# Tuning a minibinder against a MarR-type protein

Our target was an HTH MarR-type domain-containing protein from Betaproteobacteria: MKRDFTQRFGFLVKSVGKLYSEEFDRLARERIGLTSAQCRLLGALAMHDEDEPLSQAELAQRLDLTPMAVAGLCNRMAAAGWIRREPSATDRRVNRIHLQPSAEKALDAALSISDGLNARVMSVLSQPERAQLLVLLNKVRGSLIDITSGDAQKP

Our starting point was a 94-residue minibinder: MSRWARRFFRRRLRDFREEAKKAKSSEEVMDLGELMFESILALKAAAKSNPKGYESFFDEFEEIIDDLSERYSDPDTQEFLSFLKELVKEGKSS

The two are predicted to dock like this:
């Protein structure tokens, strides 16, 4: 019996995700001078809806990076003037991170890259296929969220 | 919400409303729905910790979806629009 691991769900999800991220990174470095990780950091700051700025620990969790990787990323971004850091007034072990005005232009460019890349990637699918893919991916994502939260308990 | 995010959603909803009024076929509605889906997910993520601050954006998405649903009876279009409406309702109630 032949095995083709490239047809397995886990492989396909990882491969698509990696290929997408690599192409976004190439375009972002070329057009903005930022890496994909730097763009994702700016995006997280921009979409943050709490009264308080995001801390580095919270960013590490959201970006699926280690605290050390986030710290290095934040140091480089602050030195380049994209973000500003400040200690929390309530917990000095926590730095709050603020989006600087210069980053808004970079975010607009990153969004344009994402829109263009999504259109190119999805162009191999018909209209019904694109709609169905979005629905199915959302269902699978919901299932994984439930699984990783420990059970199907109510919120 | 940051100034960038608020500007982003206001611009997207303005464009979506205009395109919904101009739509002439189910194919155009399905294309528009695909773009709305991405924006609805972004809005749900942004609203996770402060849903009241984003409620009006959810209402605007729902209005656009309802208008399209009344004008297009194609089963595939209805199913996709119904799916989008459920996503909006989830965001409003969280």
């Amino acid at each position: 019996m032949k095995r083709d691991f490239t047809q397995r769900f886990g492989f396909l999800v990882k491969s698509v995700g990696k290929l997408y991220s690599e192409e976004f990174d190439r375009l972002a470095r070329e057009r903005i001078g930022l890496t994909s990780a730097q763009c994702r950091l700016l995006g997280a700051l921009a979409m943050h809806d709490e009264d308080e700025p995001l801390s580095q620990a919270e960013l590490a969790q959201r970006l699926d990076l280690t605290p050390m990787a986030v710290a290095g990323l934040c140091n480089r971004m602050a030195a380049a003037g994209w973000i500003r850091r400040e200690p929390s007034a309530t917990d000095r072990r926590v730095n709050r991170i603020h989006l600087q005005p210069s980053a808004e232009k970079a975010l607009d460019a990153a969004l344009s890259i994402s829109d263009g890349l999504n259109a190119r990637v999805m162009s191999v699918l018909s209209q019904p296929e694109r709609a169905q893919l979005l629905v199915l991916l959302n269902k699978v994502r919901g299932s994984l969220i439930d699984i990783t939260s420990g059970d199907a308990q109510k919120p | 919400m940051s100034r960038w995010a608020r500007r982003f959603f206001r611009r997207r909803l303005r464009d979506f409303r205009e395109e919904a009024k101009k739509a002439k076929s189910s194919e155009e509605v399905m294309d528009l729905g695909e773009l709305m889906f991405e924006s609805i997910l972004a809005l749900k993520a942004a609203a996770k910790s402060n849903p009241k601050g984003y409620e009006s954006f959810f209402d605007e998405f729902e209005e656009i979806i309802d208008d399209l649903s009344e004008r297009y009876s194609d089963p595939d279009t209805q199913e996709f629009l119904s799916f989008l409406k459920e996503l909006v309702k989830e965001g409003k109630s969280s």

Binder helix 1 lay against the target's Ala46, Met47, Leu107 and Leu111, beside acidic Glu104 and Asp108. Binder helices 2 and 4 covered the helical stretch from Gln127 to Asn138. Below, three-letter names belong to the target unless marked as the binder's, and every substitution is in the binder. All structures and effects were computed, and none was confirmed by experiment.

## Helix 2 and its neighbours

We began with aspartate 31 to alanine and alanine 42 to isoleucine. The aspartate had hydrogen-bonded to Gln127 and formed a salt bridge with Arg130, while the alanine had grazed Met47. What the pair did to predicted binding was strengthen it, and this variant became the current lead. The isoleucine settled against Met47, perhaps outweighing the polar bonds lost at position 31.

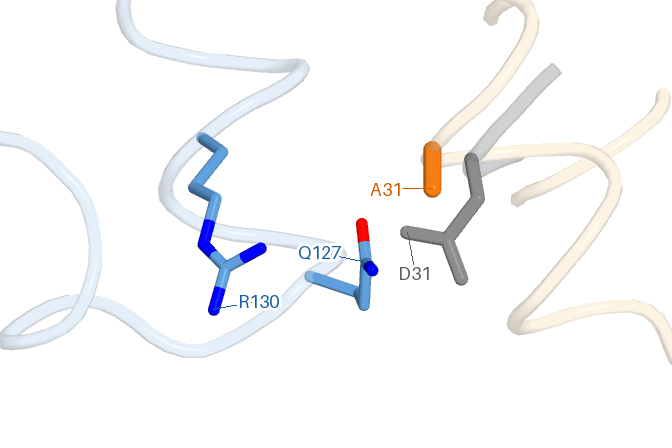
Aspartate 31 to alanine near Gln127 and Arg130, with the old side chain gray, the new one orange and target residues blue. The close-ups each come from a single predicted structure, whose polar contacts are dashed; the text follows the consensus of the predictions, so the two can differ.

Next came glutamate 34 to proline and isoleucine 42 to glutamate. Glutamate 34 had rested on Leu134 and paired with Arg130, and the isoleucine had touched Met47. So, this variant versus the current lead: predicted binding was far weaker. The salt bridge and position 42's Met47 contact vanished, and proline may also have strained the helix.

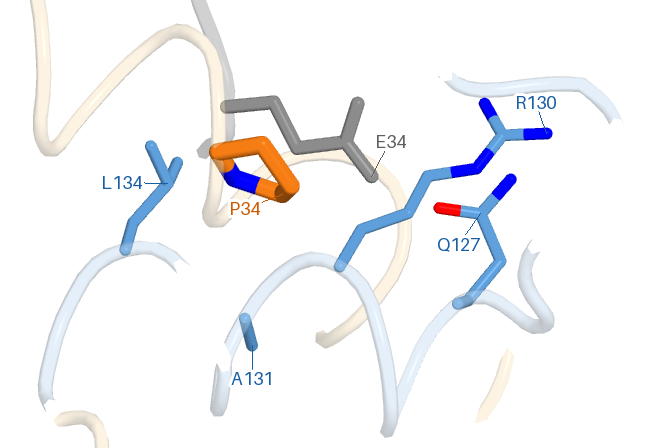
Glutamate 34 to proline, with Gln127, Arg130, Ala131 and Leu134.

Arginine 11 to threonine, in helix 1, accompanied alanine 31 to asparagine. The arginine had no stable partner, and the alanine only brushed Gln127. Here, predicted binding held, and the lead stayed. The threonine found no partner, while the asparagine hydrogen-bonded to Gln127 and Arg130, suggesting that such bonds added little.

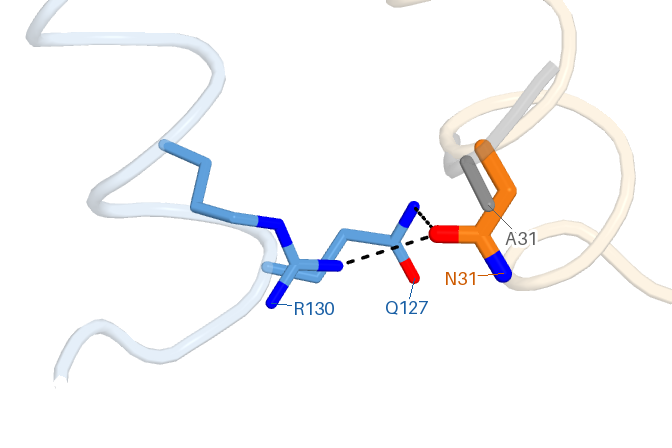
Alanine 31 to asparagine beside Gln127 and Arg130.

## Across the binding face

One variant combined serine 2 to tryptophan, arginine 12 to lysine, phenylalanine 37 to valine and phenylalanine 80 to leucine. The N-terminal serine had bonded to Ala46's backbone, and the arginine had paired with Asp115. Both rings had touched Leu134, with 37 also reaching Asn138 and 80, in helix 4, reaching Ala131. With these changes, the binder was expected to bind far worse. Positions 2 and 12 disengaged, the valine kept only Leu134 and the leucine only Ala131, so several losses probably added up.

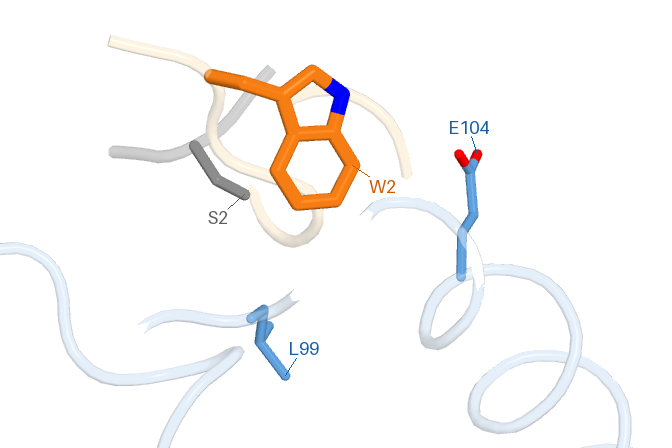
Serine 2 to tryptophan near Leu99 and Glu104, with the old binder laid onto the new pose.

Phenylalanine 8 to leucine changed a helix 1 residue that leaned on Leu111. The predicted classification was affinity-neutral, and it was not kept. Leucine made the same contact, so a ring seemed unnecessary there.

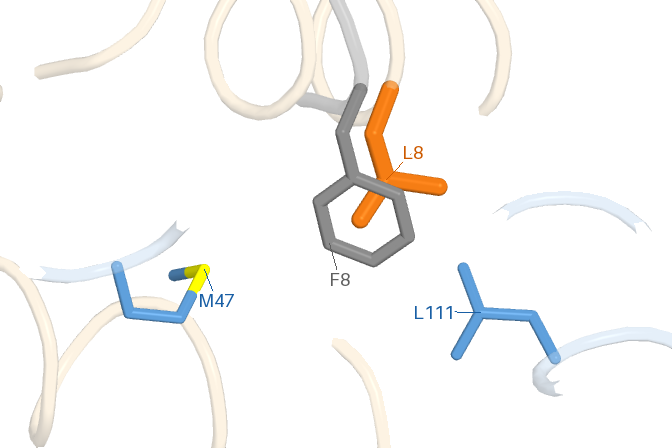
Phenylalanine 8 to leucine, with Met47 and Leu111.

Then came arginine 12 to isoleucine, phenylalanine 37 to methionine, phenylalanine 80 to valine and leucine 87 to phenylalanine. The first three had engaged Asp115 and the Ala131–Asn138 surface, while the leucine, in helix 4, skimmed Asn138. The combination appeared to impair predicted binding severely. No reliable arrangement of the complex emerged, so contacts could not explain why.

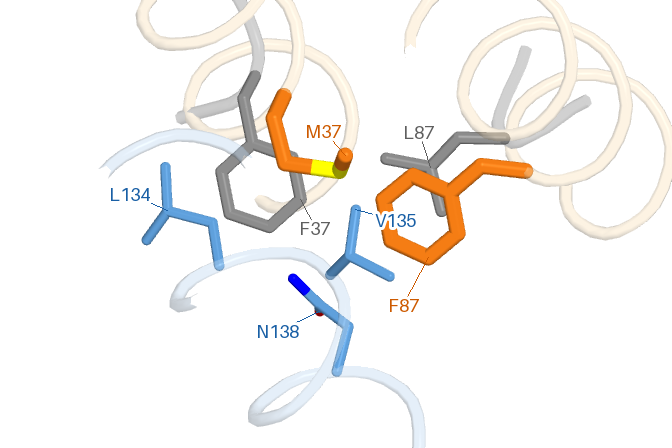
Phenylalanine 37 to methionine and leucine 87 to phenylalanine, with Leu134, Val135 and Asn138.

## Helix 1 and the Met47 patch

Tryptophan 4 to tyrosine altered a residue nestled among Ala46, Met47, Glu104, Leu107 and Leu111 and hydrogen-bonded to Asp108. What this did to computed binding was strengthen it, giving a new lead. Tyrosine gave up Leu111 but kept the rest, and binder Phe8 reached Met47. The smaller ring may have let the helix seat more comfortably.

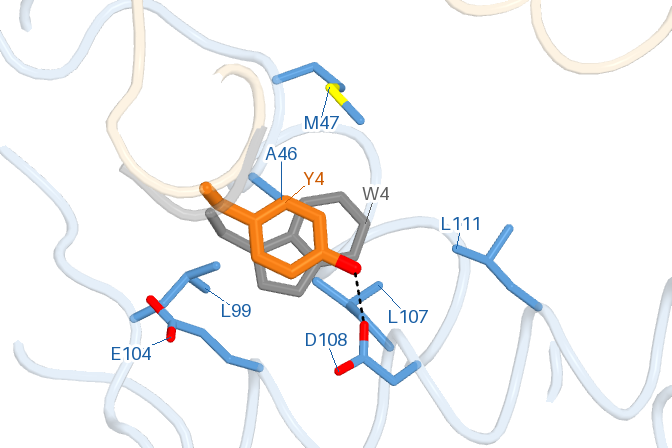
Tryptophan 4 to tyrosine amid Ala46, Met47, Glu104, Leu107, Asp108 and Leu111.

We then saw arginine 3 to leucine with tyrosine 4 to lysine. The arginine had lightly touched Glu50, and the tyrosine had occupied the patch. Against the current lead, modelled binding was much weaker. The binder could not be placed reliably, plausibly because lysine could not replace a flat ring, though the changes were not separated.

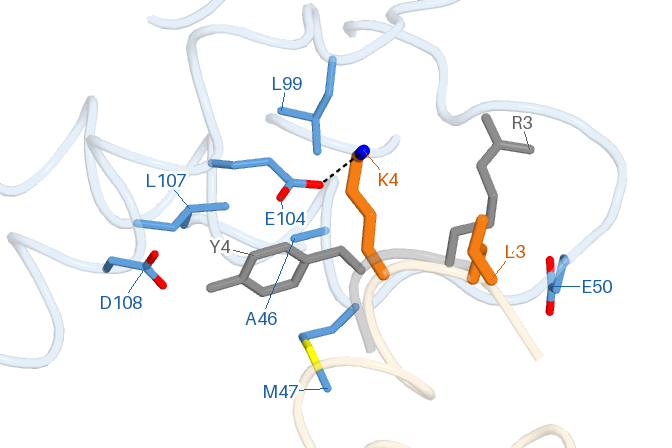
Tyrosine 4 to lysine and arginine 3 to leucine, with Met47, Glu50, Glu104, Leu107 and Asp108.

Another variant carried alanine 5 to valine, arginine 11 to tyrosine, alanine 31 to glycine and leucine 87 to alanine. The arginine had by now paired with Asp108. The others had only grazed the target, at Ala46 and Met47, Gln127, and Asn138 respectively. Predicted binding worsened sharply. The salt bridge went, and the valine met Met47 while binder Tyr4 and Phe8 lost it, hinting at crowding.

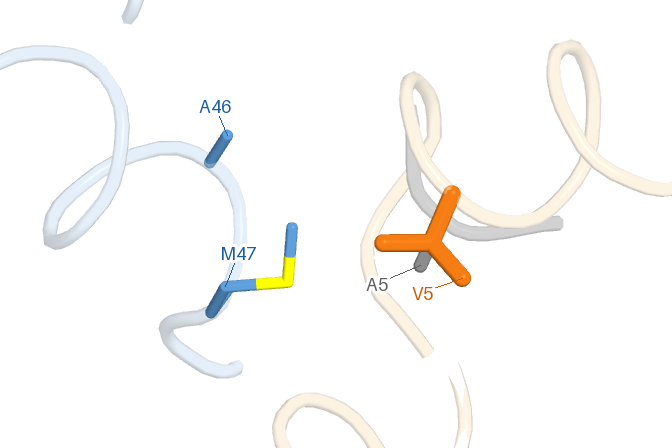
Alanine 5 to valine beside Ala46 and Met47.

## The charged borders and the surfaces between them

Arginine 11 to lysine and aspartate 15 to glutamate, in helix 1, joined glutamate 27 to aspartate and glutamate 38 to asparagine, in helix 2. Position 11 had paired with Asp108, 15 had no partner, 27 had a backbone-mediated bond with Gln127, and 38 sat near like-charged Asp115. This binder was expected to bind about equally well, and was set aside. The asparagine brushed Asn118 and position 27 still touched Gln127, but the Asp108 bridge disappeared. Relief of repulsion may have offset that loss.

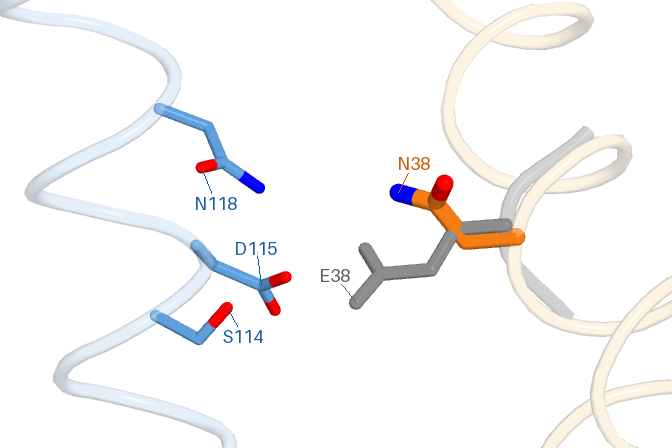
Glutamate 38 to asparagine near Ser114, Asp115 and Asn118.

Tyrosine 4 to arginine, alone, replaced the ring lying on Met47 and Leu107 and bonded to Asp108. The prediction classed it as strongly affinity-reducing. No dependable complex was modelled. Despite the acidic neighbours, positive charge apparently could not stand in for the ring.

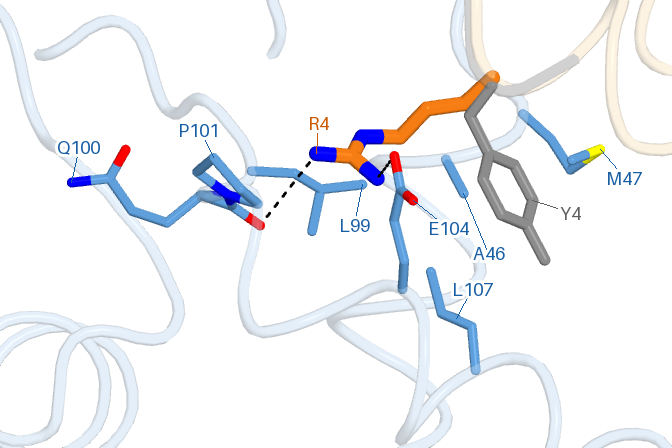
Tyrosine 4 to arginine, with Ala46, Met47, Glu104 and Leu107.

Next were arginine 3 to tyrosine, glutamate 34 to histidine, phenylalanine 80 to alanine and leucine 87 to phenylalanine. Positions 3 and 87 had skimmed Glu50 and Asn138, 34 had rested on Arg130 and Leu134, and 80 on Ala131. Together they appeared to impair modelled binding greatly. The binder's position became uncertain, leaving the cause unresolved.

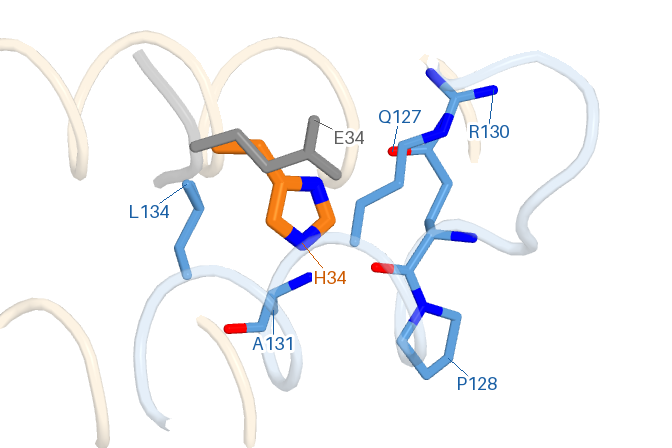
Glutamate 34 to histidine, with Gln127, Arg130, Ala131 and Leu134.

Tyrosine 4 to leucine came with arginine 7 to valine, phenylalanine 8 to tryptophan and phenylalanine 80 to leucine. Besides the tyrosine's contacts, arginine 7 had paired with Glu104, position 8 had touched Met47 and Leu111, and 80 had touched Ala131. What these did to predicted binding was weaken it drastically. No trustworthy placement resulted, and losing the ring at position 4 was one plausible contributor.

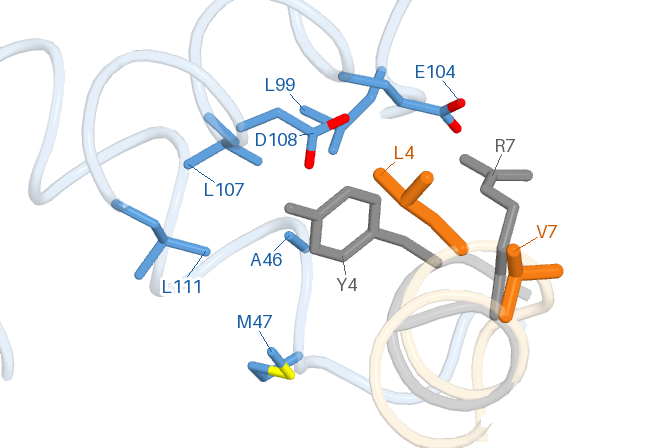
Tyrosine 4 to leucine and arginine 7 to valine near Met47, Glu104 and Asp108, with the variant laid onto the earlier design's pose.

Glutamate 38 to asparagine returned, with serine 49 to aspartate in a binder loop. The glutamate had faced Asp115, and the serine had no lasting contact. So, against the current lead, this variant was predicted to bind tighter, and took over. The asparagine lightly touched Leu111 and Asp115, binder Arg12 reached Leu111, and position 49 stayed unengaged. Removing the repulsion probably helped, although that change was never isolated.

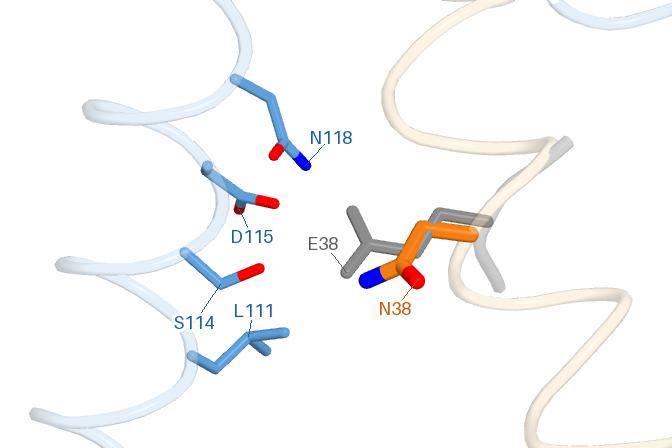
Glutamate 38 to asparagine, with Leu111, Ser114, Asp115 and Asn118.

Tyrosine 4 to arginine was then paired with arginine 12 to glutamine. The tyrosine had held its patch, and arginine 12 had touched Leu111 and paired with Asp115. Predicted binding worsened greatly. Again the complex was ill-defined, and the position 4 substitution had been enough for that before.

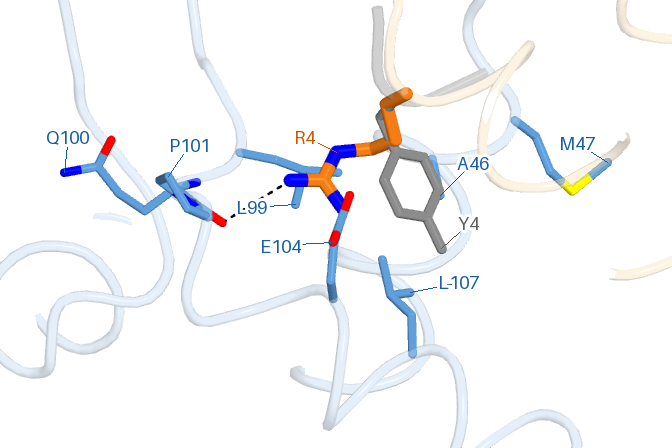
Tyrosine 4 to arginine near Ala46, Met47, Glu104 and Leu107.

## The Gln127–Arg141 stretch

Helix 2 received glutamate 27 to aspartate, methionine 30 to leucine, phenylalanine 37 to tyrosine and leucine 41 to glutamine. Positions 27 and 30 had touched Gln127, 37 had lain on Leu134, and 41 had grazed Asn138. With these, the binder was expected to bind better, and it became the lead. The aspartate stayed against Gln127, the new leucine added Pro128, and the glutamine brushed Asn138 and Arg141. The tyrosine kept Leu134 and hydrogen-bonded to Asn138. A closer match to this partly polar surface may explain the shared gain.

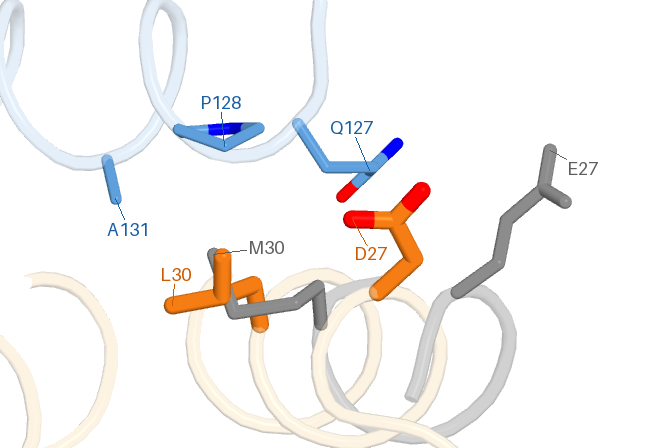
Methionine 30 to leucine and glutamate 27 to aspartate, with Gln127, Pro128 and Ala131.

## What the target wants

That variant was the best overall, with a confidently modelled interface and far better predicted binding than the start: MSRYARRFFRRRLRDFREEAKKAKSSDEVLALGELMYNSIQILKAAAKDNPKGYESFFDEFEEIIDDLSERYSDPDTQEFLSFLKELVKEGKSS

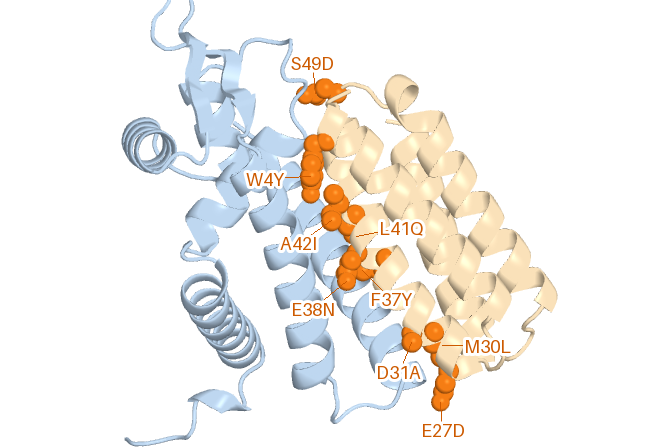
The final complex, with the target pale blue, the binder pale orange and side chains that differ from the start as orange spheres.

Above all, the predictions favored an aromatic residue at binder position 4, tyrosine over tryptophan, covering Met47 and Leu107 and bonding to Asp108. Position 8 accepted phenylalanine or leucine against Leu111, and binder arginines 3, 7 and 11 complemented Glu50, Glu104 and Asp108.

Along the other stretch, the favored design placed leucine 30 on Pro128, glutamate 34 by Arg130, tyrosine 37 on Leu134 and Asn138, and phenylalanines 80 and 83 over Ala131, Leu134 and Val135. It also had a hydrophobic residue at 42 and a neutral one at 38, near Asp115, though these were tested only in combination.

The clearest thing to avoid was a long, positive side chain at position 4. Variants that shrank phenylalanine 80, replaced arginine 12 or glutamate 34, or removed the ring at 37 were also predicted to bind far worse, but always carried other substitutions too.